# Tuning a minibinder against a Pseudomonas cyclophilin-like protein

A leucine sits in a loop of the target, with a cluster of binder side chains gathered around it. That target is a cyclophilin-like domain-containing protein from Pseudomonas, and the binder is a helical miniprotein of 69 residues. All structures and binding effects described here are computed, not measured.

Target sequence: MRDKRFALFTQTHVGGARGLTRAFGLLLGLTALSESNASPATPVGSAPAATSATVQLPESRIWMTVRDTRFAITLADTQAARAFAALLPLSIDMPDLNNNEKHAELPTSLPTSTIRPGTIHSGDLMLYGSRTLVAFYATFSSPYSYTRLGRIDNAAELARVFGSDAVRITFSKQ

Starting binder: SEEIEEEIKKLEDAIEQVQWLIHRLREGILESGGGGASEEEIAKYERKLVRLEELKERLEEAMERRAQQ

Predicted complex (target, then binder):
């Protein structure tokens, strides 16, 4: 009853199609005599490459390790982020809050420059007040003000790696 | 008295964190439809907040007394 499947998938009539590629290339090789037309192909590499690539300084990147999983963090351009980086290496237990964020009190107060993000995004690393470190792993509307510390790369993996319980998190420069 | 001022600052930071936690926990209860023991957790933090405020008040009084000596 399924003999028709056999004609659908096997293409047994074309069983040698994989071996015929060289013959095809030979014929088009003669048409590639138009390559003489391509001989004057001047590389236009003098066109300025748009430096659209963001210049990432090593000092703007730190690392977060949770169990055996490592995440890169791009630091914000804030005084708080620089002061936070100066505390590293830092290993802390971070309790969960509402399946949205992990939080902990830092050992010292940081300088603040608060903003209202309106929407928190998974991967946001924030400071609440002057001492509360917050690593968000959900996206939601928020009325609170925070100081930006950075962005955690690969944020789609955070919920899985963080889990719903308190977790020990290590922040490091390398 | 520099030690007292630093301790008051630490208490102010702790109070601010606990207030934020209480507000966030209440919001989580509303959004999840009362999922779990969050009311008991809020009550625990509310008691902690009272103790922190009382301790801060005592340190502020102690600092005022030293400043008058």
């Amino acid at each position: 009853m399924r003999d028709k499947r056999f004609a659908l998938f096997t293409q047994t009539h074309v069983g040698g199609a994989r071996g015929l590629t060289r013959a095809f290339g030979l014929l088009l090789g003669l048409t590639a005599l138009s390559e003489s037309n391509a001989s004057p192909a001047t590389p236009v590499g003098s066109a300025p490459a748009a430096t659209s690539a963001t210049v990432q300084l090593p000092e703007s990147r730190i690392w977060m390790t949770v169990r055996d999983t490592r995440f890169a963090i791009t630091l914000a351009d804030t005084q708080a982020a620089r002061a936070f980086a100066a505390l590293l290496p830092l290993s802390i237990d971070m309790p969960d809050l509402n399946n949205n964020e992990k939080h902990a009190e830092l050992p010292t107060s940081l300088p603040t420059s608060t903003i209202r993000p309106g929407t928190i995004h998974s991967g946001d690393l924030m400071l609440y007040g002057s001492r509360t470190l917050v690593a968000f792993y959900a996206t939601f509307s928020s009325p609170y003000s925070y100081t930006r510390l950075g962005r955690i790369d690969n944020a789609a993996e955070l919920a899985r790696v963080f889990g719903s319980d308190a977790v020990r998190i290590t922040f490091s420069k390398q | 008295s520099e030690e007292i001022e630093e301790e008051i600052k630490k208490l102010e930071d702790a109070i601010e964190q606990v207030q934020w936690l209480i507000h966030r926990l209440r919001e989580g209860i509303l959004e999840s439809g009362g999922g779990g023991a969050s009311e008991e957790e809020i009550a625990k933090y509310e008691r902690k907040l009272v103790r922190l405020e009382e301790l801060k008040e005592r340190l502020e009084e102690a600092m005022e007394r030293r400043a008058q000596q």

The leucine is target Leu97, and the binder meets it with helix 1. Binder Trp20 lies against it and against target His103, Tyr128, Thr132, Val134 and Tyr144, while binder Leu21, Arg24 and Leu25 also touch it. Earlier in the helix, binder Asp13 pairs with target Arg131.

Each mutant is built from and compared with the current lead, the best design so far. Swaps always refer to binder residues.

## Leu25Thr/Glu27Lys

Once Leu25Thr/Glu27Lys is introduced, the design is predicted to bind far more weakly. In the starting binder, Leu25 rests on target Leu97, and Glu27 lies against target Tyr144 and hydrogen-bonds to it. Threonine offers less nonpolar surface, and lysine cannot accept a hydrogen bond as glutamate does. Either could matter, but the mutant has no reliable modelled placement to inspect. The starting design remains the current lead.

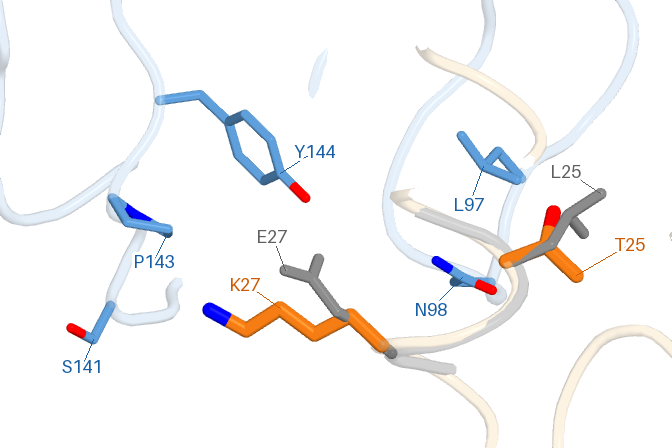
Leu25Thr/Glu27Lys near target Leu97, Asn98 and Tyr144, with old side chains in gray, new ones in orange and target residues in blue. Only one of the repeated predictions is pictured each time, with dashes for its possible hydrogen bonds; the text counts only contacts that most of the models share.

## Glu16Asp/Arg24Tyr

The prediction for Glu16Asp/Arg24Tyr gives its effect on binding as strongly unfavorable. Binder Glu16 only grazes the target, but Arg24 lies along target Leu97, Phe140 and Tyr144, shares a backbone hydrogen bond with Asn98 and forms a salt bridge with Glu101. Tyrosine lacks arginine's charge and flexible reach, which may be why no convincing complex emerges. Both swaps are dropped.

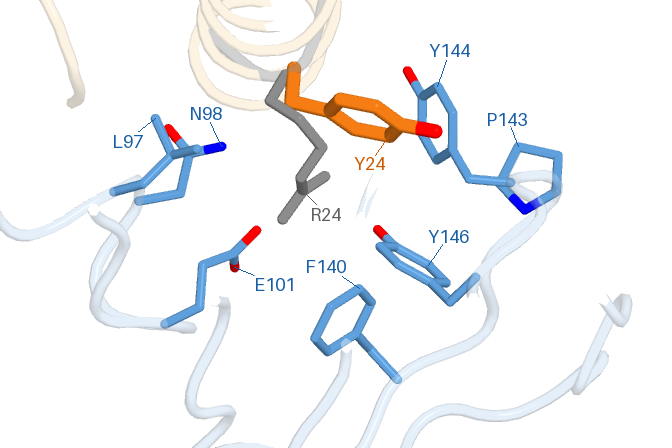
Arg24Tyr, laid onto the earlier pose, among target Leu97, Asn98, Glu101, Phe140 and Tyr144.

## Lys10Asp/Gln17Tyr

The binder with Lys10Asp/Gln17Tyr is a stronger predicted hit than the current lead. Lys10 holds a positive charge near target Arg131, whereas Asp10 forms a salt bridge with it. Tyr17 keeps the glutamine's contacts with target Glu105 and Thr132 and adds both packing and a hydrogen bond with His103. A ring tipped with a hydroxyl seems well suited to this partly polar strand surface, although the binder also shifts and neither swap is tested alone. This mutant becomes the current lead.

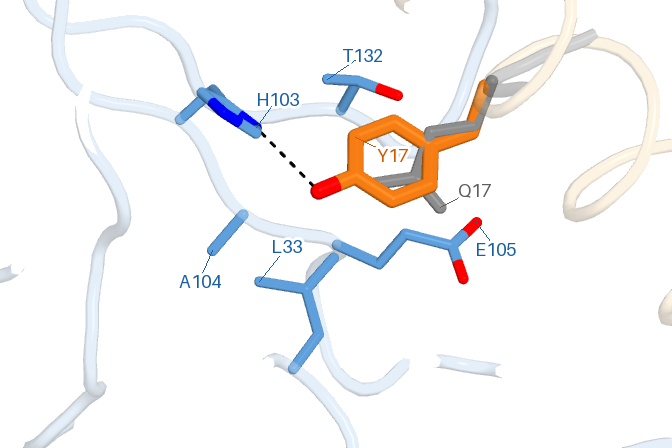
Gln17Tyr beside target His103, Ala104, Glu105 and Thr132, with the old binder laid onto the new pose.

## Leu21Glu/Tyr45Phe

For the Leu21Glu/Tyr45Phe mutant, computed affinity falls sharply relative to the current lead. Binder Leu21 nestles against target Leu97 and His103, while Tyr45, on helix 2, makes no lasting contact. The mutant cannot be placed with confidence, plausibly because a carboxylate is costly to bury against a leucine. The lead is unchanged.

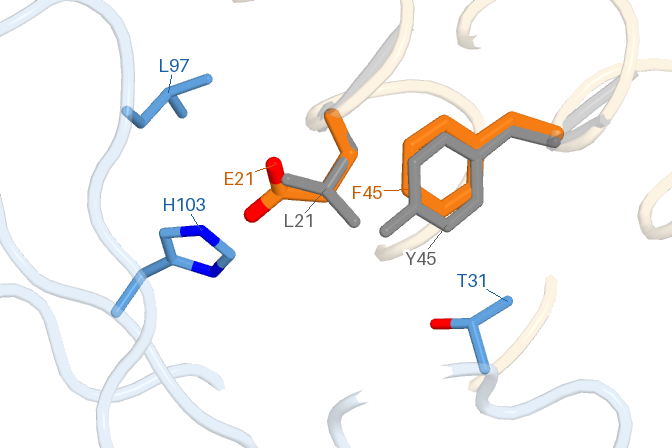
Leu21Glu/Tyr45Phe, laid onto the earlier pose, with target Thr31, Leu97 and His103.

## Glu6Asp/Asp10Ser

In silico, Glu6Asp/Asp10Ser should leave affinity about where it is. Binder position 6 has no steady partner with either acid. Ser10 gives up the salt bridge and merely brushes target Arg131, suggesting that this charge pair adds little, as is common where water competes for the charges. Neither swap is kept.

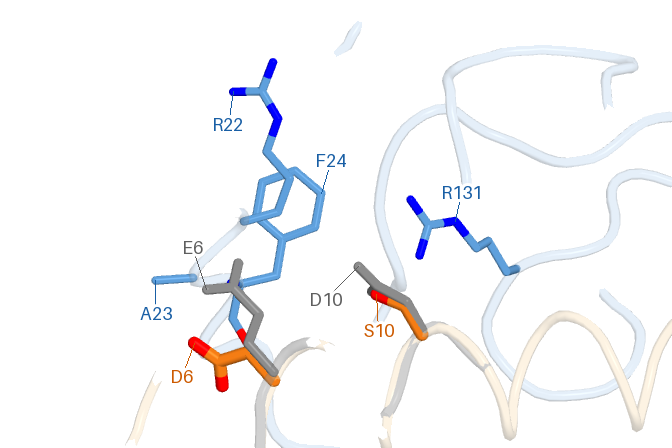
Glu6Asp/Asp10Ser with target Arg22, Phe24 and Arg131, the old binder laid onto the new pose.

## Ala14Ser/Tyr17Gln

Carrying Ala14Ser/Tyr17Gln, the design is expected to bind more weakly than the current lead. Ser14 gains a hydrogen bond to target Glu105, which alanine hardly reaches. Gln17 also touches Glu105, but loses the tyrosine's hold on target His103 and Thr132. That loss appears to outweigh the new bond, and the lead stands.

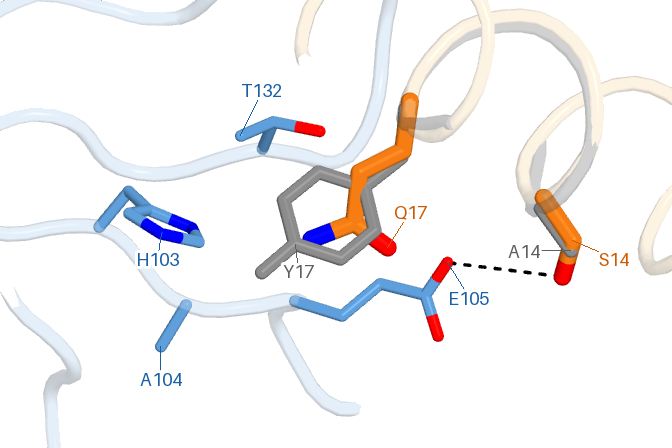
Ala14Ser/Tyr17Gln beside target His103, Glu105 and Thr132, with the old binder laid onto the new pose.

## Glu7Val/Tyr45Val

Once Glu7Val/Tyr45Val is introduced, modelled binding weakens. In the current lead, Glu7 leans on target Met1 and Arg5, contacts that valine does not maintain. Position 45 has no steady contact either way, but the binder shifts and its Leu21 leaves target His103. Valine's branched side chain is also a poor fit for helices, which may contribute. The mutant is set aside.

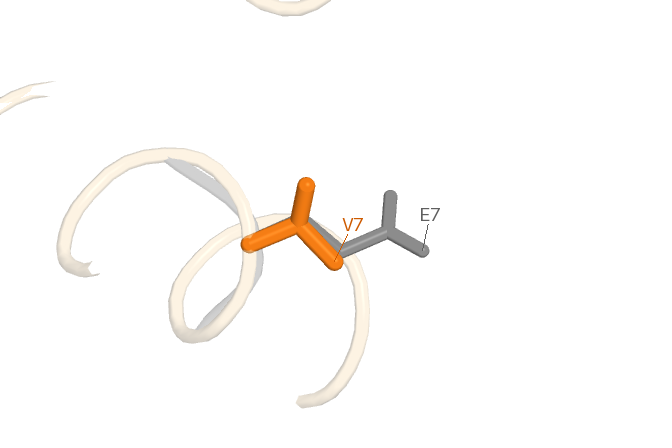
Glu7Val, with the old binder laid onto the new pose and no target residue close enough to draw.

## Leu25Trp/Leu55Arg

The computed effect of Leu25Trp/Leu55Arg on binding is unfavorable. Trp25 meets target Leu97 as the leucine does, and position 55 on helix 2 engages the target in neither form, so the contacts do not explain the decline. Extra bulk at 25 or disturbed packing within the binder at 55 could be responsible. Both leucines stay.

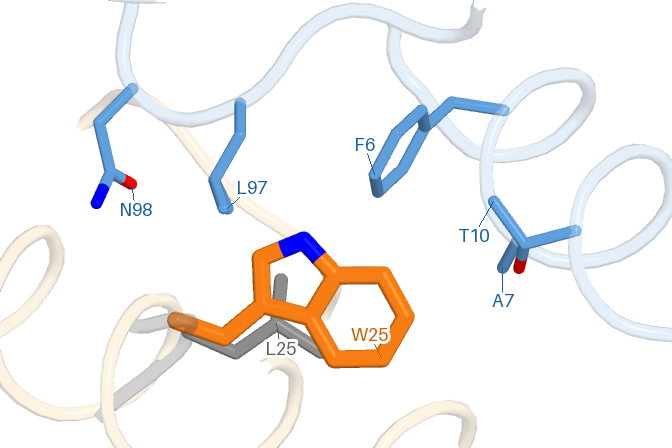
Leu25Trp near target Phe6, Leu97 and Asn98, with the old binder laid onto the new pose.

## Tyr17Gln/Tyr45Phe

The binder with Tyr17Gln/Tyr45Phe is a far weaker predicted hit than the current lead. It adopts a different pose, in which Gln17 loses target His103 and only skims Glu105 and Thr132. Phe45, like the tyrosine it replaces, has no stable partner. Another setback involving glutamine strengthens the case for Tyr17, and the lead is retained.

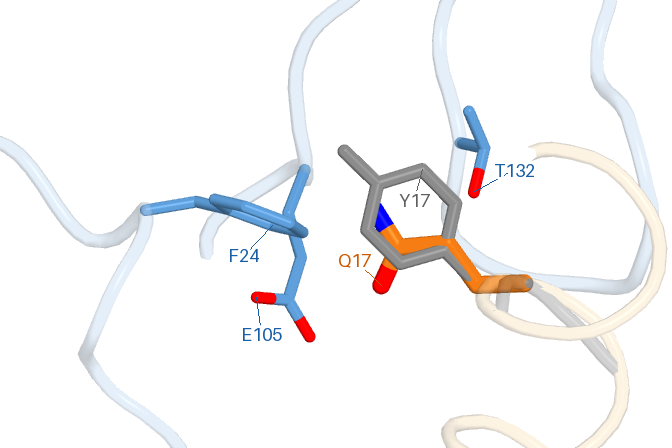
Tyr17Gln with target Phe24, Glu105 and Thr132, the old binder laid onto the new pose.

## Glu6Arg/Arg51Trp

For the Glu6Arg/Arg51Trp mutant, predicted affinity stays roughly level. Neither binder position holds on to the target before or after, which probably explains why a charge reversal and a large new ring matter so little. The swaps are not carried forward.

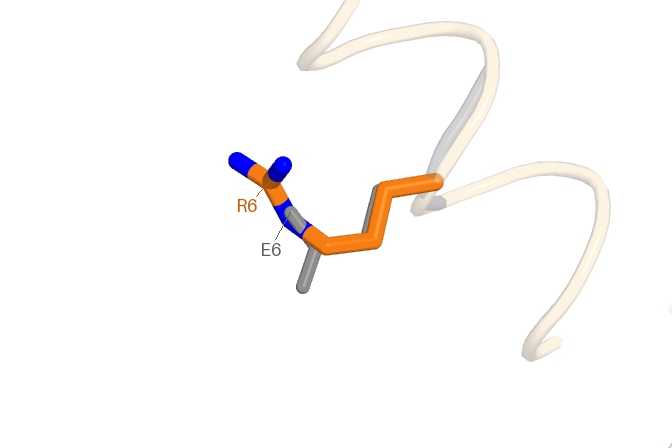
Glu6Arg, with the old binder laid onto the new pose and no target residue within drawing range.

## Ala14Ser/Glu16Val

In silico, Ala14Ser/Glu16Val should raise affinity for the target. Ser14 again hydrogen-bonds to target Glu105, this time with binder Tyr17 in place. Val16 sits against target Tyr128, as Glu16 does in the lead, but presents a compact, uncharged surface to the ring. Either change may supply the gain, and both enter the new current lead.

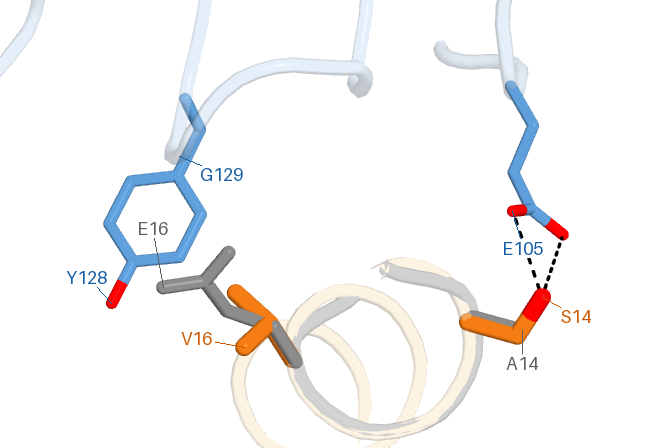
Ala14Ser/Glu16Val beside target Glu105, Tyr128 and Gly129, with the old binder laid onto the new pose.

## His23Ala/Glu27Tyr

Carrying His23Ala/Glu27Tyr, the design is expected to be a much weaker binder than the current lead. Position 23 makes only glancing contact with target Tyr144 in either form. The clearer change is at 27, where tyrosine loses both the hydrogen bond and the packing that glutamate makes with Tyr144. The lead stays as it is.

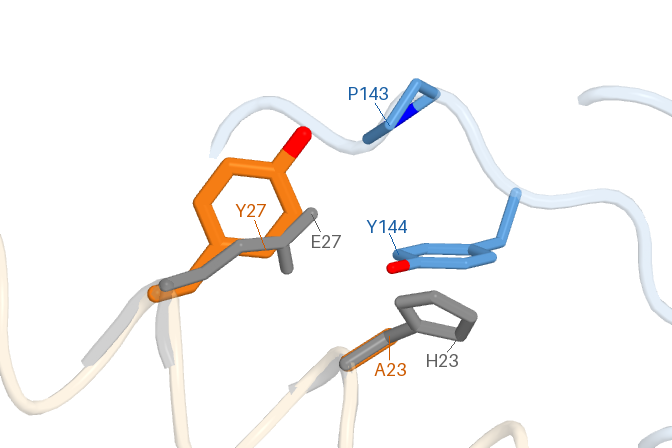
His23Ala/Glu27Tyr beside target Pro143 and Tyr144.

## Tyr17Thr/Arg24His

Once Tyr17Thr/Arg24His is introduced, predicted binding becomes far weaker, with no dependable pose. Threonine is probably too short to span target His103, Ala104, Glu105 and Thr132 as Tyr17 now does. Histidine, short and mostly neutral, is unlikely to replace arginine's salt bridge to target Glu101. Neither swap is adopted.

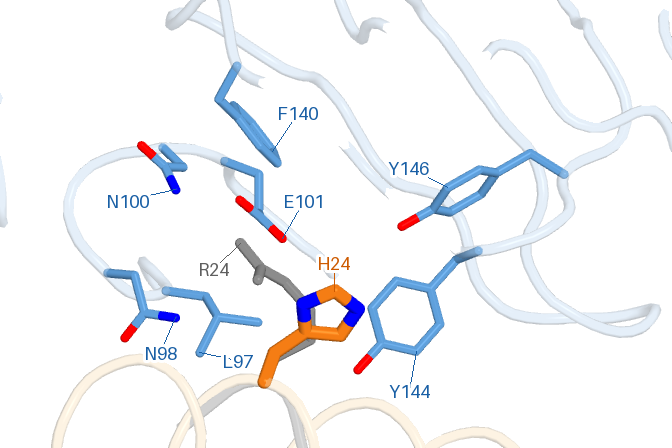
Arg24His, laid onto the earlier pose, among target Leu97, Glu101, Phe140 and Tyr144.

## Val16Phe/Tyr17Trp

The prediction for Val16Phe/Tyr17Trp shows a strongly unfavorable effect on binding. Phe16 meets target Gly129 instead of Tyr128. Trp17 keeps target Glu105 and Thr132 but loses His103 and Ala104, and binder Ser14 loses its hydrogen bond too. The larger rings seem to nudge the helix away from its earlier fit, and the mutant is discarded.

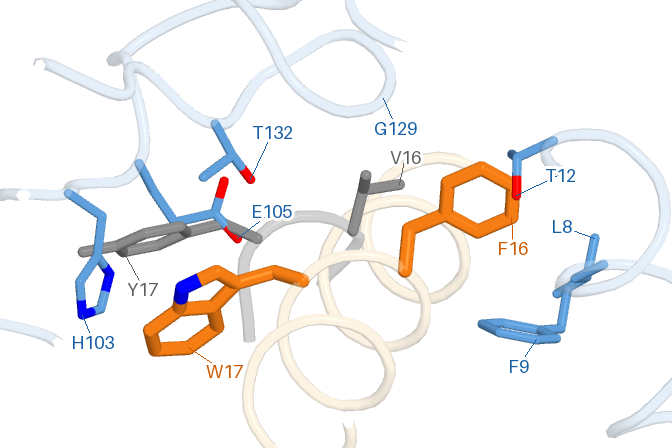
Val16Phe/Tyr17Trp near target His103, Glu105, Gly129 and Thr132.

## Lys9Arg/Arg24Ile

The binder with Lys9Arg/Arg24Ile is modelled as a far weaker hit than the current lead and finds no trustworthy placement. Lys9 only grazes target Ser109, and arginine preserves its charge, so suspicion falls on position 24. Isoleucine offers nonpolar surface but nothing to pair with target Glu101. The lead holds.

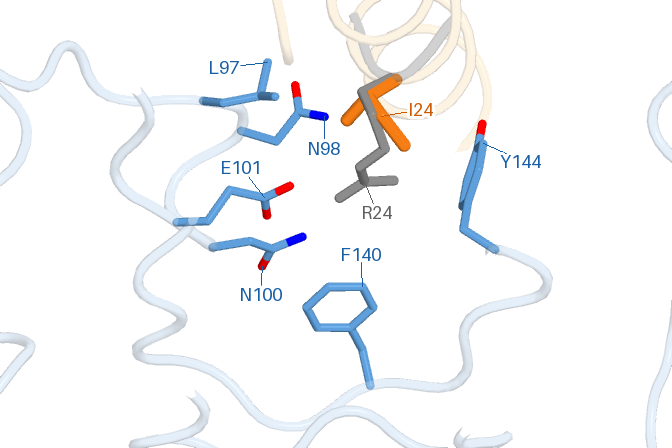
Arg24Ile, laid onto the earlier pose, among target Leu97, Glu101, Phe140 and Tyr144.

## Asp10Arg/Glu27Tyr

For the Asp10Arg/Glu27Tyr mutant, computed affinity falls relative to the current lead. Arg10 trades the salt bridge with target Arg131 for a faint contact between like charges, and Tyr27 again fails to engage target Tyr144. Since serine is tolerated at 10, the lost salt bridge alone is an unlikely explanation. Both swaps are left behind.

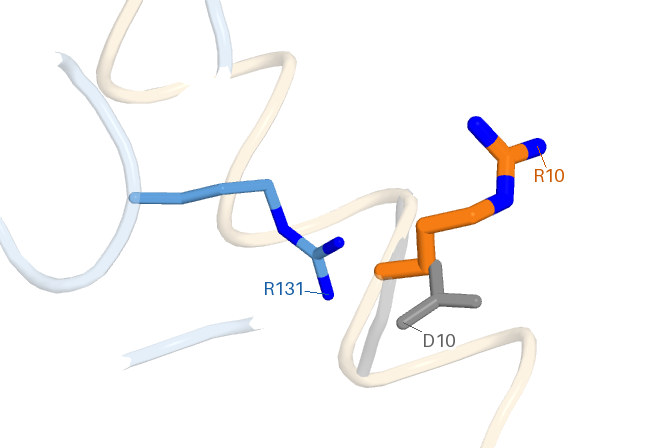
Asp10Arg beside target Arg131.

## Asp13Leu/Leu21Phe

In silico, Asp13Leu/Leu21Phe should lower affinity greatly. Binder Asp13 hydrogen-bonds to target Ser130 and forms a salt bridge with Arg131, and a leucine side chain can do neither. Phenylalanine may also crowd the space that Leu21 fills beside target Leu97 and His103. With no credible pose for the mutant, both ideas remain conjecture. The lead is unchanged.

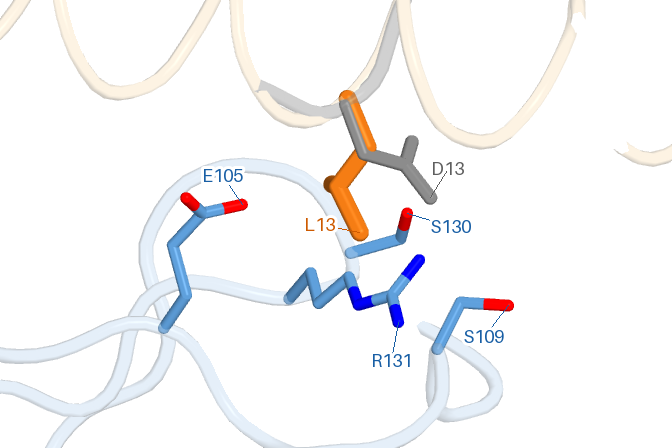
Asp13Leu, laid onto the earlier pose, with target Glu105, Ser109, Ser130 and Arg131.

## Glu27Asp/Lys48Tyr

Carrying Glu27Asp/Lys48Tyr, the design is expected to bind more strongly than the current lead. Asp27 preserves the hydrogen bond and packing with target Tyr144 on a shorter side chain. Tyr48 just reaches target Leu97, where lysine has no steady contact.

As the binder shifts, its His23 settles against target Tyr144 and its Lys44 hydrogen-bonds to the backbone of target Asp96. Binder Trp20 exchanges target Tyr144 for Glu101, and binder Leu21 lets go of Leu97. The gain may come from this wider reseating, and both swaps are kept.

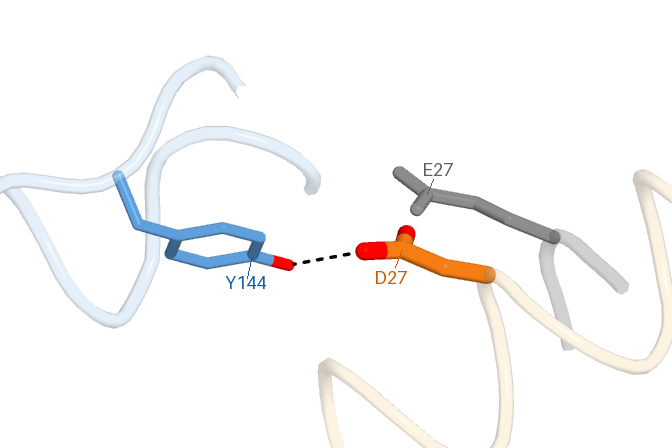
Glu27Asp beside target Tyr144, with the old binder laid onto the new pose.

## Lys10Asp/Ala14Ser/Glu16Val/Gln17Tyr/Glu27Asp/Lys48Tyr

The best design overall carries these accumulated swaps. Its interface is modelled with confidence, and it is predicted to bind far better than the starting binder.

Final binder: SEEIEEEIKDLEDSIVYVQWLIHRLRDGILESGGGGASEEEIAKYERYLVRLEELKERLEEAMERRAQQ

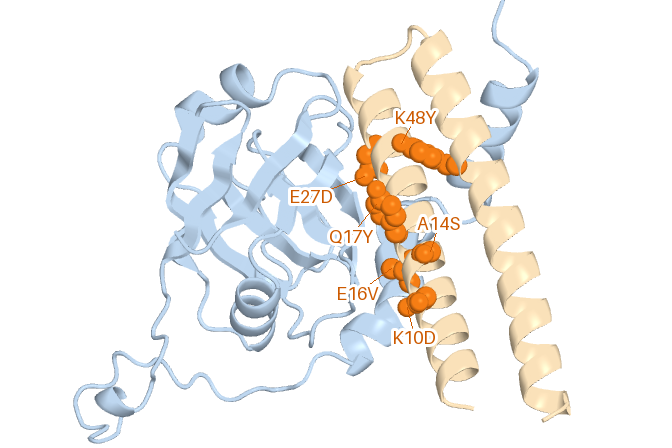
The whole final complex, with the target in pale blue, the binder in pale orange and side chains that differ from the start as orange spheres.

The predictions favor an interface carried by helix 1, with tyrosine at 17 to reach target His103, leucine at 21 beside it, and arginine at 24 to pair with target Glu101. Binder Trp20 is central to the model, though never varied. Toward either end, the favored residues are acids: Asp13 facing target Ser130 and Arg131, and aspartate or glutamate at 27 facing target Tyr144.

The best design also places a small hydrogen-bond donor at 14 for target Glu105, a compact nonpolar residue at 16 for target Tyr128, and leucine at 25 for target Leu97. Binder Ile29 and helix 2 add contacts with target Arg5, Phe6 and Phe9. Binder positions 6 and 51 look tolerant, and the salt bridge at 10 appears optional.

Because the swaps come in pairs, each preference is an inference. Taken together, the predictions argue against replacing Tyr17 or Arg24, removing the acid at 13 or 27, putting a charge at 21, or introducing bulkier rings at 16, 17, 21 and 25.